Biochemist: The target is a zinc finger Ogr/Delta-type domain-containing protein from Sphingobacteriaceae: MTYNIQPEFDCRACVKCGQRPVVEQVKKLYKIKCLNKDCNNAVGGTILNFLKWNELNKPRENTNRKEDNDAIKRTA

The starting design is a 77-residue minibinder: SLVEEILEKFSDILEKNGASEMSELFYDVLEEFLSDKQYRRVVRRLDRKIRKMSKKELSDPMNVFMAATQAVQKVLN

The predicted pose of the binder on its target:
Amino acid sequence: MTYNIQPEFDCRACVKCGQRPVVEQVKKLYKIKCLNKDCNNAVGGTILNFLKWNELNKPRENTNRKEDNDAIKRTA
Amino acid sequence: SLVEEILEKFSDILEKNGASEMSELFYDVLEEFLSDKQYRRVVRRLDRKIRKMSKKELSDPMNVFMAATQAVQKVLN
């Protein structure tokens, strides 16, 4: 069964696509997952682990850093 | 770990019970496993989250379960 995660809960968006994840429950197994199948981004186990999801989905500082920084460095 | 034991108990409660009984059973688990200080901190966070939820959200036991789970994880991480 799939559940939305209410805005009040501290849950980061998927780092790959930026969409808010959902919770999937099968019996006593819980998965926090991205709805975009291409992202293949999920955290699962016997507990509902918001901490692990948030750790694995921290914003990336260096994505495309080389291209973004070229304009700044070219002032020489 | 303590967090895993509590959250597994919460999961058992969610599977076996309706929404009205669930909160009392969650508090019983917290009282059993936590020191008085930890209990107060977890309950304060849980109450704060519940008060932000609408009546419709509170009628879904999964939302109460998520609130309790996150309150435990934030205090005991």
């Amino acid at each position: 069964m799939t559940y939305n995660i209410q805005p009040e809960f501290d849950c980061r968006a998927c780092v790959k696509c930026g969409q808010r994840p959902v919770v999937e429950q099968v019996k006593k197994l819980y998965k926090i997952k991205c709805l975009n199948k291409d992202c293949n981004n999920a955290v699962g186990g016997t507990i509902l682990n918001f901490l692990k999801w948030n750790e694995l989905n921290k914003p990336r500082e260096n994505t495309n850093r080389k291209e973004d920084n070229d304009a700044i460095k070219r002032t020489a | 770990s303590l967090v895993e034991e509590i959250l597994e108990k919460f999961s058992d409660i969610l599977e076996k019970n309706g929404a009205s009984e669930m909160s009392e059973l969650f508090y019983d688990v917290l009282e059993e496993f936590l020191s008085d200080k930890q209990y107060r901190r977890v309950v304060r966070r849980l109450d704060r989250k519940i008060r932000k939820m609408s009546k419709k959200e509170l009628s879904d036991p999964m939302n109460v379960f998520m609130a309790a789970t996150q309150a435990v994880q934030k205090v005991l991480n």

Where do they meet?

Structural biologist: At a target surface that includes Tyr3, Phe9, Val23, Tyr30, Leu48 and Phe50, along with the charged Glu8, Asp10 and Lys28. The binder mainly presents its first and fifth helices. All structures and binding effects here come from computation, not measurement. Each mutant is compared with the template, the best design so far.

Biochemist: What does Thr69Trp/Gln73Ile do to the starting binder?

Structural biologist: Predicted affinity decreases sharply, and no reliable complex emerges. In the template's fifth helix, Thr69 touches target Leu48, while Gln73 hydrogen-bonds to the backbone of target Leu48 and Phe50. Isoleucine cannot make those side-chain bonds, and tryptophan may be too bulky.

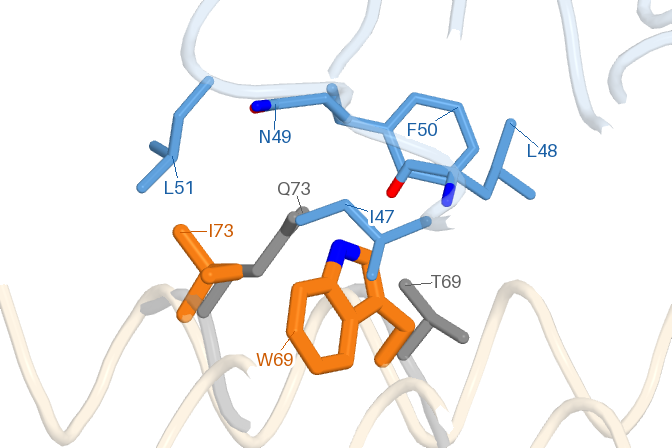
Thr69Trp/Gln73Ile overlaid on the template's pose near target Leu48 and Phe50, with old side chains gray, new ones orange and target residues blue. Throughout, dashed lines are the polar contacts of just the one model drawn; the text follows the consensus of the predictions, so the two can differ.

Biochemist: And Leu7Met/Leu14Ala, in the first helix?

Structural biologist: It underperforms in silico. Methionine keeps leucine's contact with target Ile47, but Ala14 no longer reaches target Tyr30, and binder Met62 loses target Gln25. Less nonpolar cover for the tyrosine is a plausible cause.

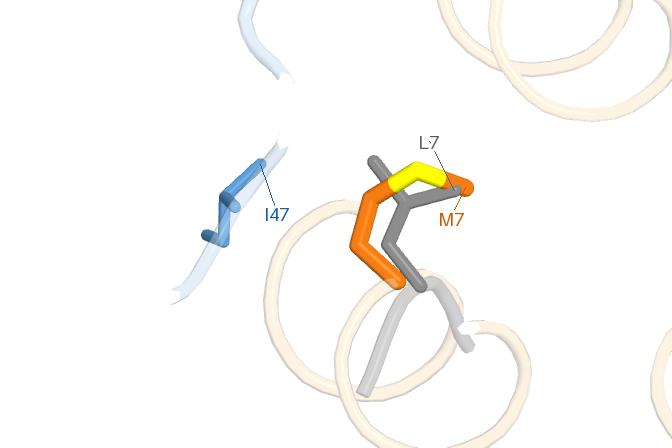
Leu7Met beside target Ile47.

Biochemist: How about Met62Val/Phe65Tyr, in the fifth helix?

Structural biologist: Predicted binding is reduced. Val62 retains target Tyr3 and Gln25 and adds Tyr30. Tyr65, like phenylalanine, rests against target Tyr30 and Leu48, and it gains a hydrogen bond to the Leu48 backbone. However, the first helix trades partners: Ser11 bonds to target Thr46 instead of Tyr30, and Glu15 takes over Asp12's salt bridge to target Lys28. That rearrangement may offset the local gains.

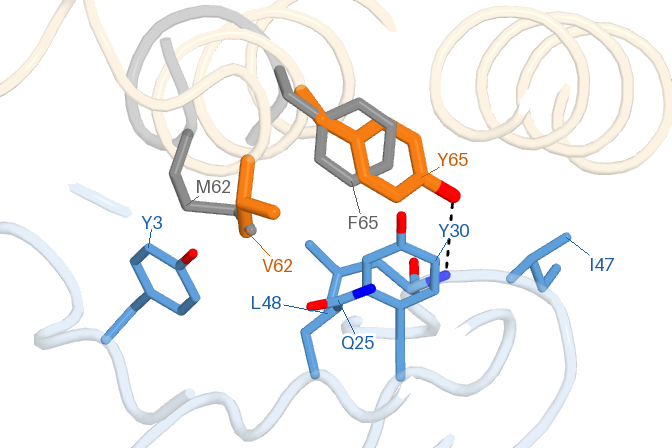
Met62Val/Phe65Tyr with target Tyr3, Gln25, Tyr30 and Leu48.

Biochemist: What happens with Met66Gly/Gln73Met?

Structural biologist: The pair is computed to be highly unfavorable, leaving the binder's placement uncertain. Met66 normally lies against target Phe9, Val23 and Phe50. Glycine removes that side chain and tends to weaken helices, while Met73 cannot reproduce glutamine's bonds to the target backbone. Either could be responsible.

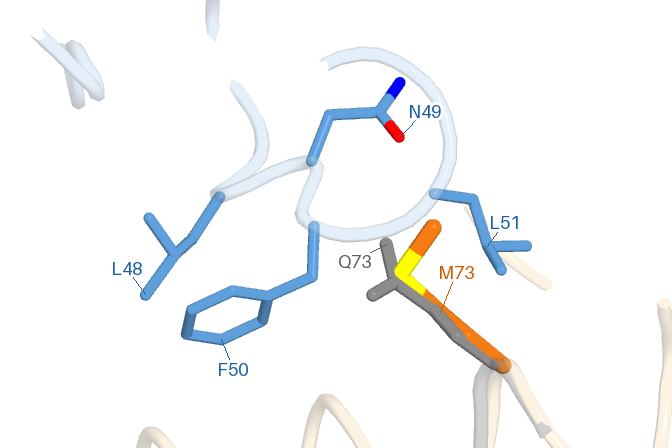
Gln73Met overlaid on the template's pose, near target Leu48, Phe50 and Leu51.

Biochemist: And Leu14Val/Phe65Asp?

Structural biologist: Predicted affinity decreases steeply, with no dependable binding mode. Both original residues touch target Tyr30, and Phe65 also meets target Leu48. Valine is shorter than leucine, and aspartate would bring a charge against a largely nonpolar surface, which is usually costly.

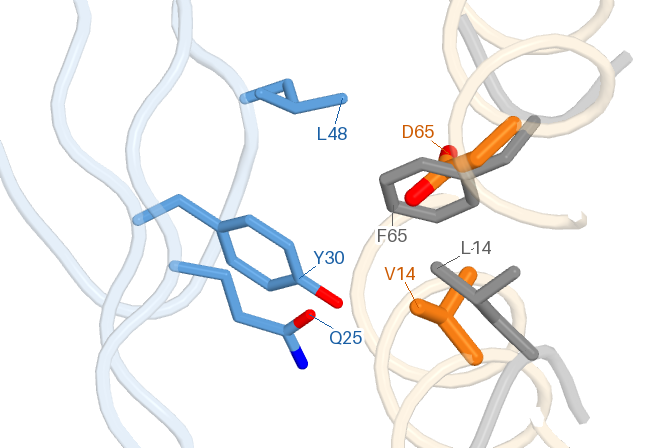
Leu14Val/Phe65Asp near target Gln25, Tyr30 and Leu48.

Biochemist: What about Met62Ala/Phe65Ser?

Structural biologist: It underperforms badly in silico, and again the docking is unresolved. Met62 covers target Tyr3 and Gln25, and Phe65 covers Tyr30 and Leu48. Such small replacements probably leave too little surface to hold that stretch of helix against the target.

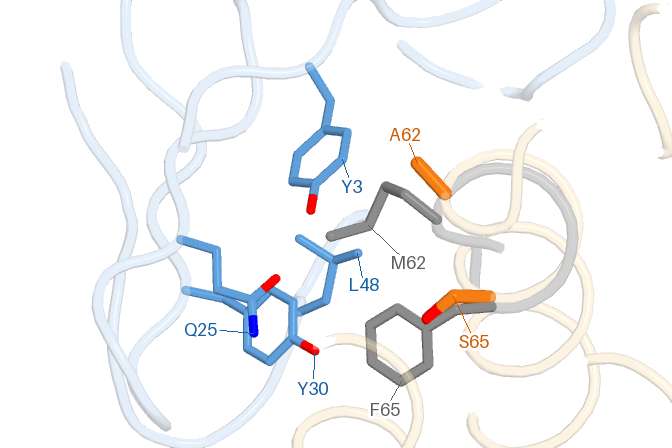
Met62Ala/Phe65Ser with target Tyr3, Gln25, Tyr30 and Leu48.

Biochemist: How does Lys49Leu/Glu57Ala fare?

Structural biologist: Predicted binding is improved, and this becomes the template. In the third helix, Leu49 keeps lysine's contact with target Phe9 and adds Glu8. In the fourth, Glu57 touched target Gln6 but sat near the negative Glu8; alanine removes that like charge and only grazes Gln6. Binder Met53 and Asn63 now meet Gln6, and Met66 reaches target Tyr3. A more nonpolar partner for Phe9 and less repulsion could both contribute.

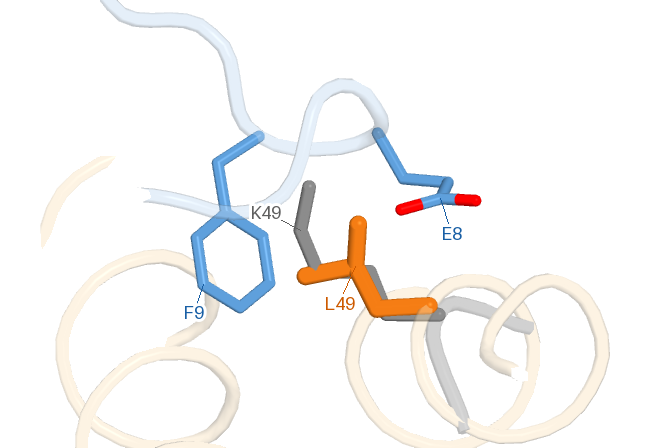
Lys49Leu beside target Glu8 and Phe9.

Biochemist: What does Met66Phe/Gln73Glu do on that background?

Structural biologist: Predicted affinity decreases greatly. Phe66 touches the same target residues as methionine: Tyr3, Phe9, Val23, Leu48 and Phe50. Glu73 bonds to the target backbone at Phe50 and Leu51 instead of Leu48 and Phe50. Nearby, binder Gln70 loses target Phe50. A rigid ring may fit less well than flexible methionine, but this pair alone cannot assign the cause.

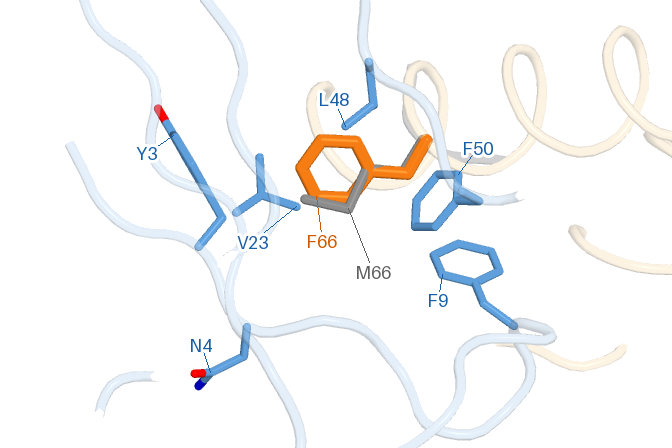
Met66Phe among target Tyr3, Phe9, Val23, Leu48 and Phe50.

Biochemist: And Asp60Gly/Phe65Leu?

Structural biologist: That is computed to be strongly unfavorable. Asp60, in a loop, only brushed target Tyr3, and glycine makes no lasting contact. Leu65 holds target Tyr30 but loses Leu48, while binder Leu49 loses target Glu8 and Phe9. Nonpolar character alone may be insufficient at 65, although a looser loop could also matter.

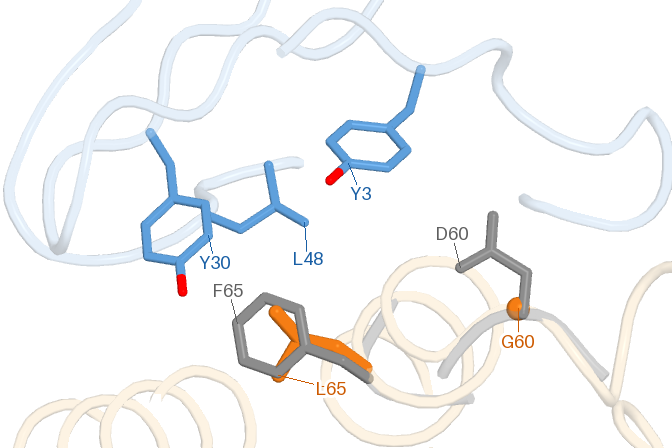
Asp60Gly/Phe65Leu with target Tyr3, Tyr30 and Leu48.

Biochemist: What comes of Glu31Arg/Gln70Leu?

Structural biologist: It outperforms the template in silico and takes its place. Position 31, in the second helix, has no steady target contact either way. Leu70, in the fifth, keeps glutamine's contacts with target Phe9, Asp10 and Phe50 but gives up a hydrogen bond to the Asp10 backbone. Leucine plausibly suits the two aromatic rings better, though the charge reversal at 31 could help indirectly.

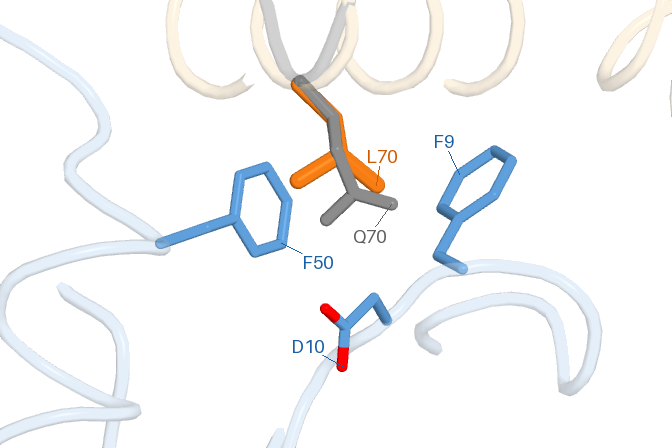
Gln70Leu with target Phe9, Asp10 and Phe50.

Biochemist: And Leu2Met/Gln73Glu?

Structural biologist: Predicted binding is essentially unchanged, so the template stays. Position 2 stays off the interface. Glu73 again bonds to the backbone of target Phe50 and Leu51, and also touches Asn49. Glutamate seems tolerable here, which points toward Phe66 as the problem in the earlier pair, though the template was different then.

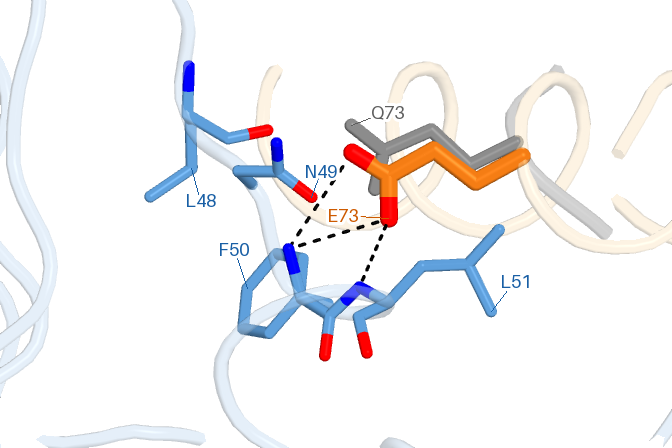
Gln73Glu beside target Leu48, Asn49, Phe50 and Leu51.

Biochemist: What about Asp12Pro/Asn63Leu?

Structural biologist: There is a large decrease in predicted affinity. Pro12 loses aspartate's salt bridge to target Lys28 and, lacking a backbone NH, may distort the first helix. Leu63 touches target Gln6 as asparagine did, but binder Met53 loses Gln6 and Leu49 loses target Phe9. Proline is a natural suspect, though it is not tested alone.

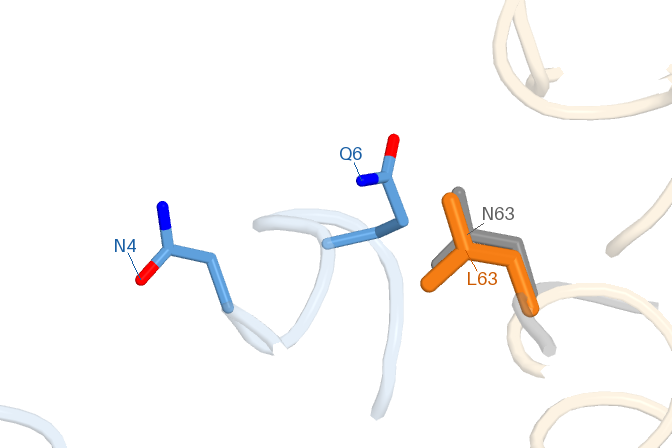
Asn63Leu near target Asn4 and Gln6.

Biochemist: And Leu49Arg/Met53Glu?

Structural biologist: Predicted binding is reduced. Where leucine sat against target Phe9, Arg49 makes only glancing contact with Phe9 and Asp10. Glu53, in a loop, preserves methionine's contacts with target Gln6 and Phe9 but puts a negative charge near Glu8. This seems to undo the chemistry that accompanied Lys49Leu/Glu57Ala.

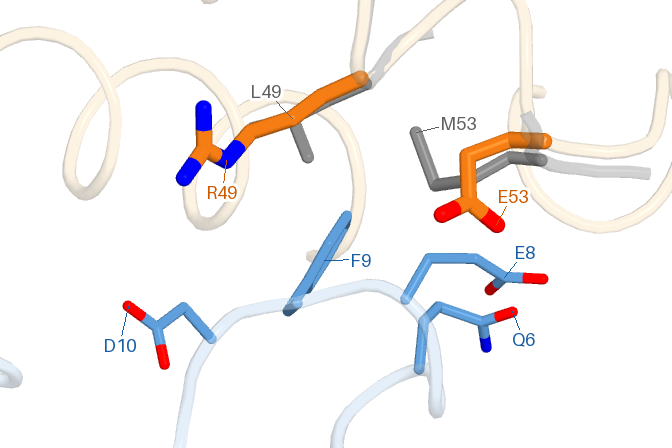
Leu49Arg/Met53Glu with target Gln6, Glu8, Phe9 and Asp10.

Biochemist: How does Thr69Met/Lys74His compare?

Structural biologist: It underperforms by a wide margin in silico. Thr69 nestles against target Leu48 and Phe50 in this template, whereas the longer methionine only skims Leu48. His74, shorter than lysine and mostly neutral, loses the salt bridge to target Asp10. Poorer fit and lost charge pairing may both count.

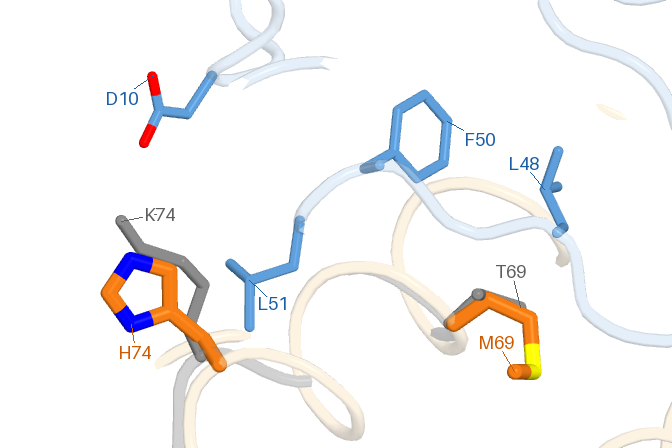
Thr69Met/Lys74His near target Asp10, Leu48, Phe50 and Leu51.

Biochemist: What does Ile6Leu/Gln73Asp do?

Structural biologist: It is computed to be unfavorable. Neither residue at binder position 6 steadily touches the target. Asp73 still meets target Leu51 but makes none of glutamine's backbone hydrogen bonds, and binder Lys74 loses its salt bridge to target Asp10. Since glutamate appears tolerated, aspartate's shorter reach is a likelier explanation than its charge.

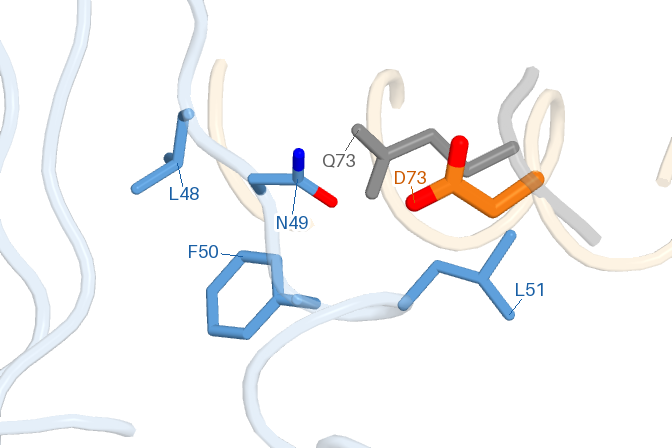
Gln73Asp beside target Leu48, Phe50 and Leu51.

Biochemist: And Leu49Phe/Ala67Phe?

Structural biologist: Predicted affinity decreases markedly. Both original residues touch target Phe9. Phe67, in the fifth helix, still does, but Phe49 has no stable target contact, and binder Met53 loses Phe9 too. Two added rings may overcrowd the space around it.

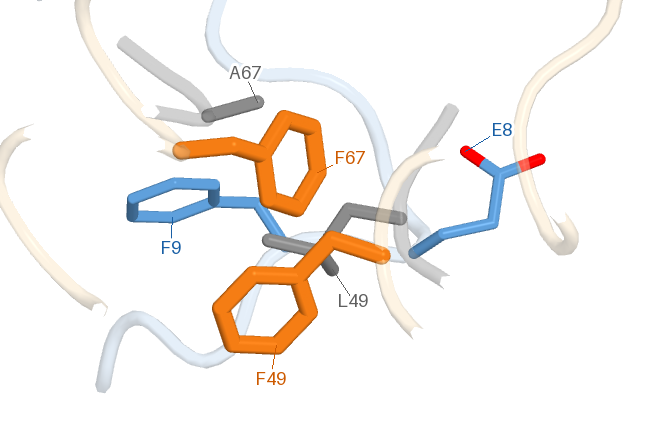
Leu49Phe/Ala67Phe near target Glu8 and Phe9.

Biochemist: How about Ser23Arg/Gln38Leu?

Structural biologist: Predicted affinity increases, making this the template. These positions, in the second and third helices, have no steady target contact before or after, so the contacts do not explain the gain. An effect on the binder's own fold is possible.

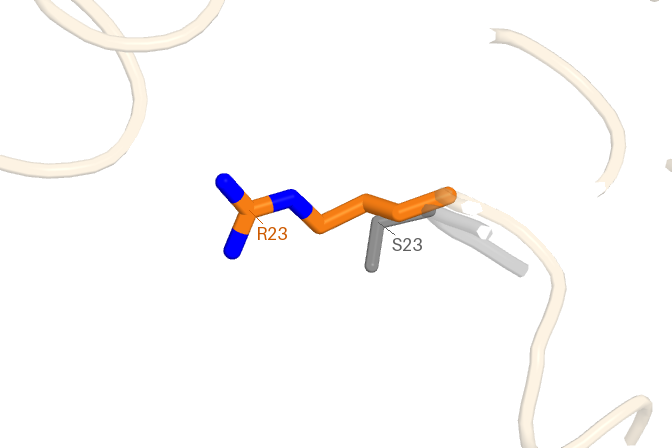
Ser23Arg, with no target residue close enough to be drawn.

Biochemist: Which design is best overall?

Structural biologist: That one, carrying Ser23Arg/Glu31Arg/Gln38Leu/Lys49Leu/Glu57Ala/Gln70Leu. It far outperforms the starting design in silico, and its interface is modelled with confidence.

Its sequence is: SLVEEILEKFSDILEKNGASEMRELFYDVLREFLSDKLYRRVVRRLDRLIRKMSKKALSDPMNVFMAATLAVQKVLN

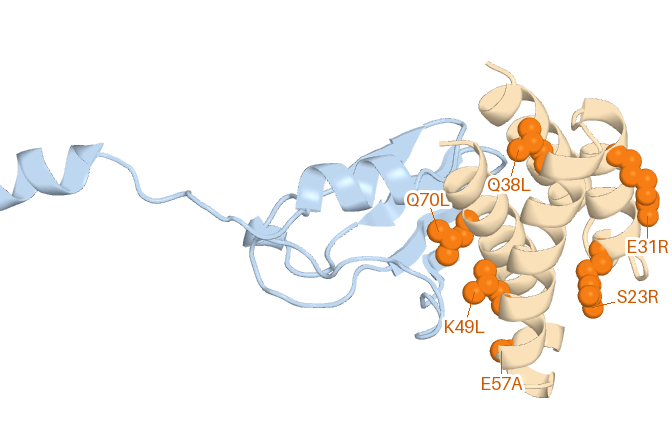
The final complex, with the target pale blue, the binder pale orange and side chains that differ from the start as orange spheres.

Biochemist: So what does this target want from a binder?

Structural biologist: The predictions favor a closely fitted nonpolar center on the fifth helix, though paired changes make single-position preferences inferences. That means Met62 at target Tyr3 and Gln25, Phe65 across Tyr30 and Leu48, flexible Met66 among Phe9, Val23 and Phe50, and compact Thr69 at Leu48. Around target Phe9, they favor medium-sized nonpolar residues at binder positions 49, 53 and 70, and a small one at 67.

At the edges, they favor glutamine or glutamate at 73, long enough to bond to the target backbone, Lys74 opposite target Asp10, Asp12 opposite target Lys28, and Ser11 bonded to target Tyr30.

They argue against negative charge near target Glu8, shrinking Phe65 or Met66, extra bulk at 66 or 69, added rings around target Phe9, and proline in the first helix.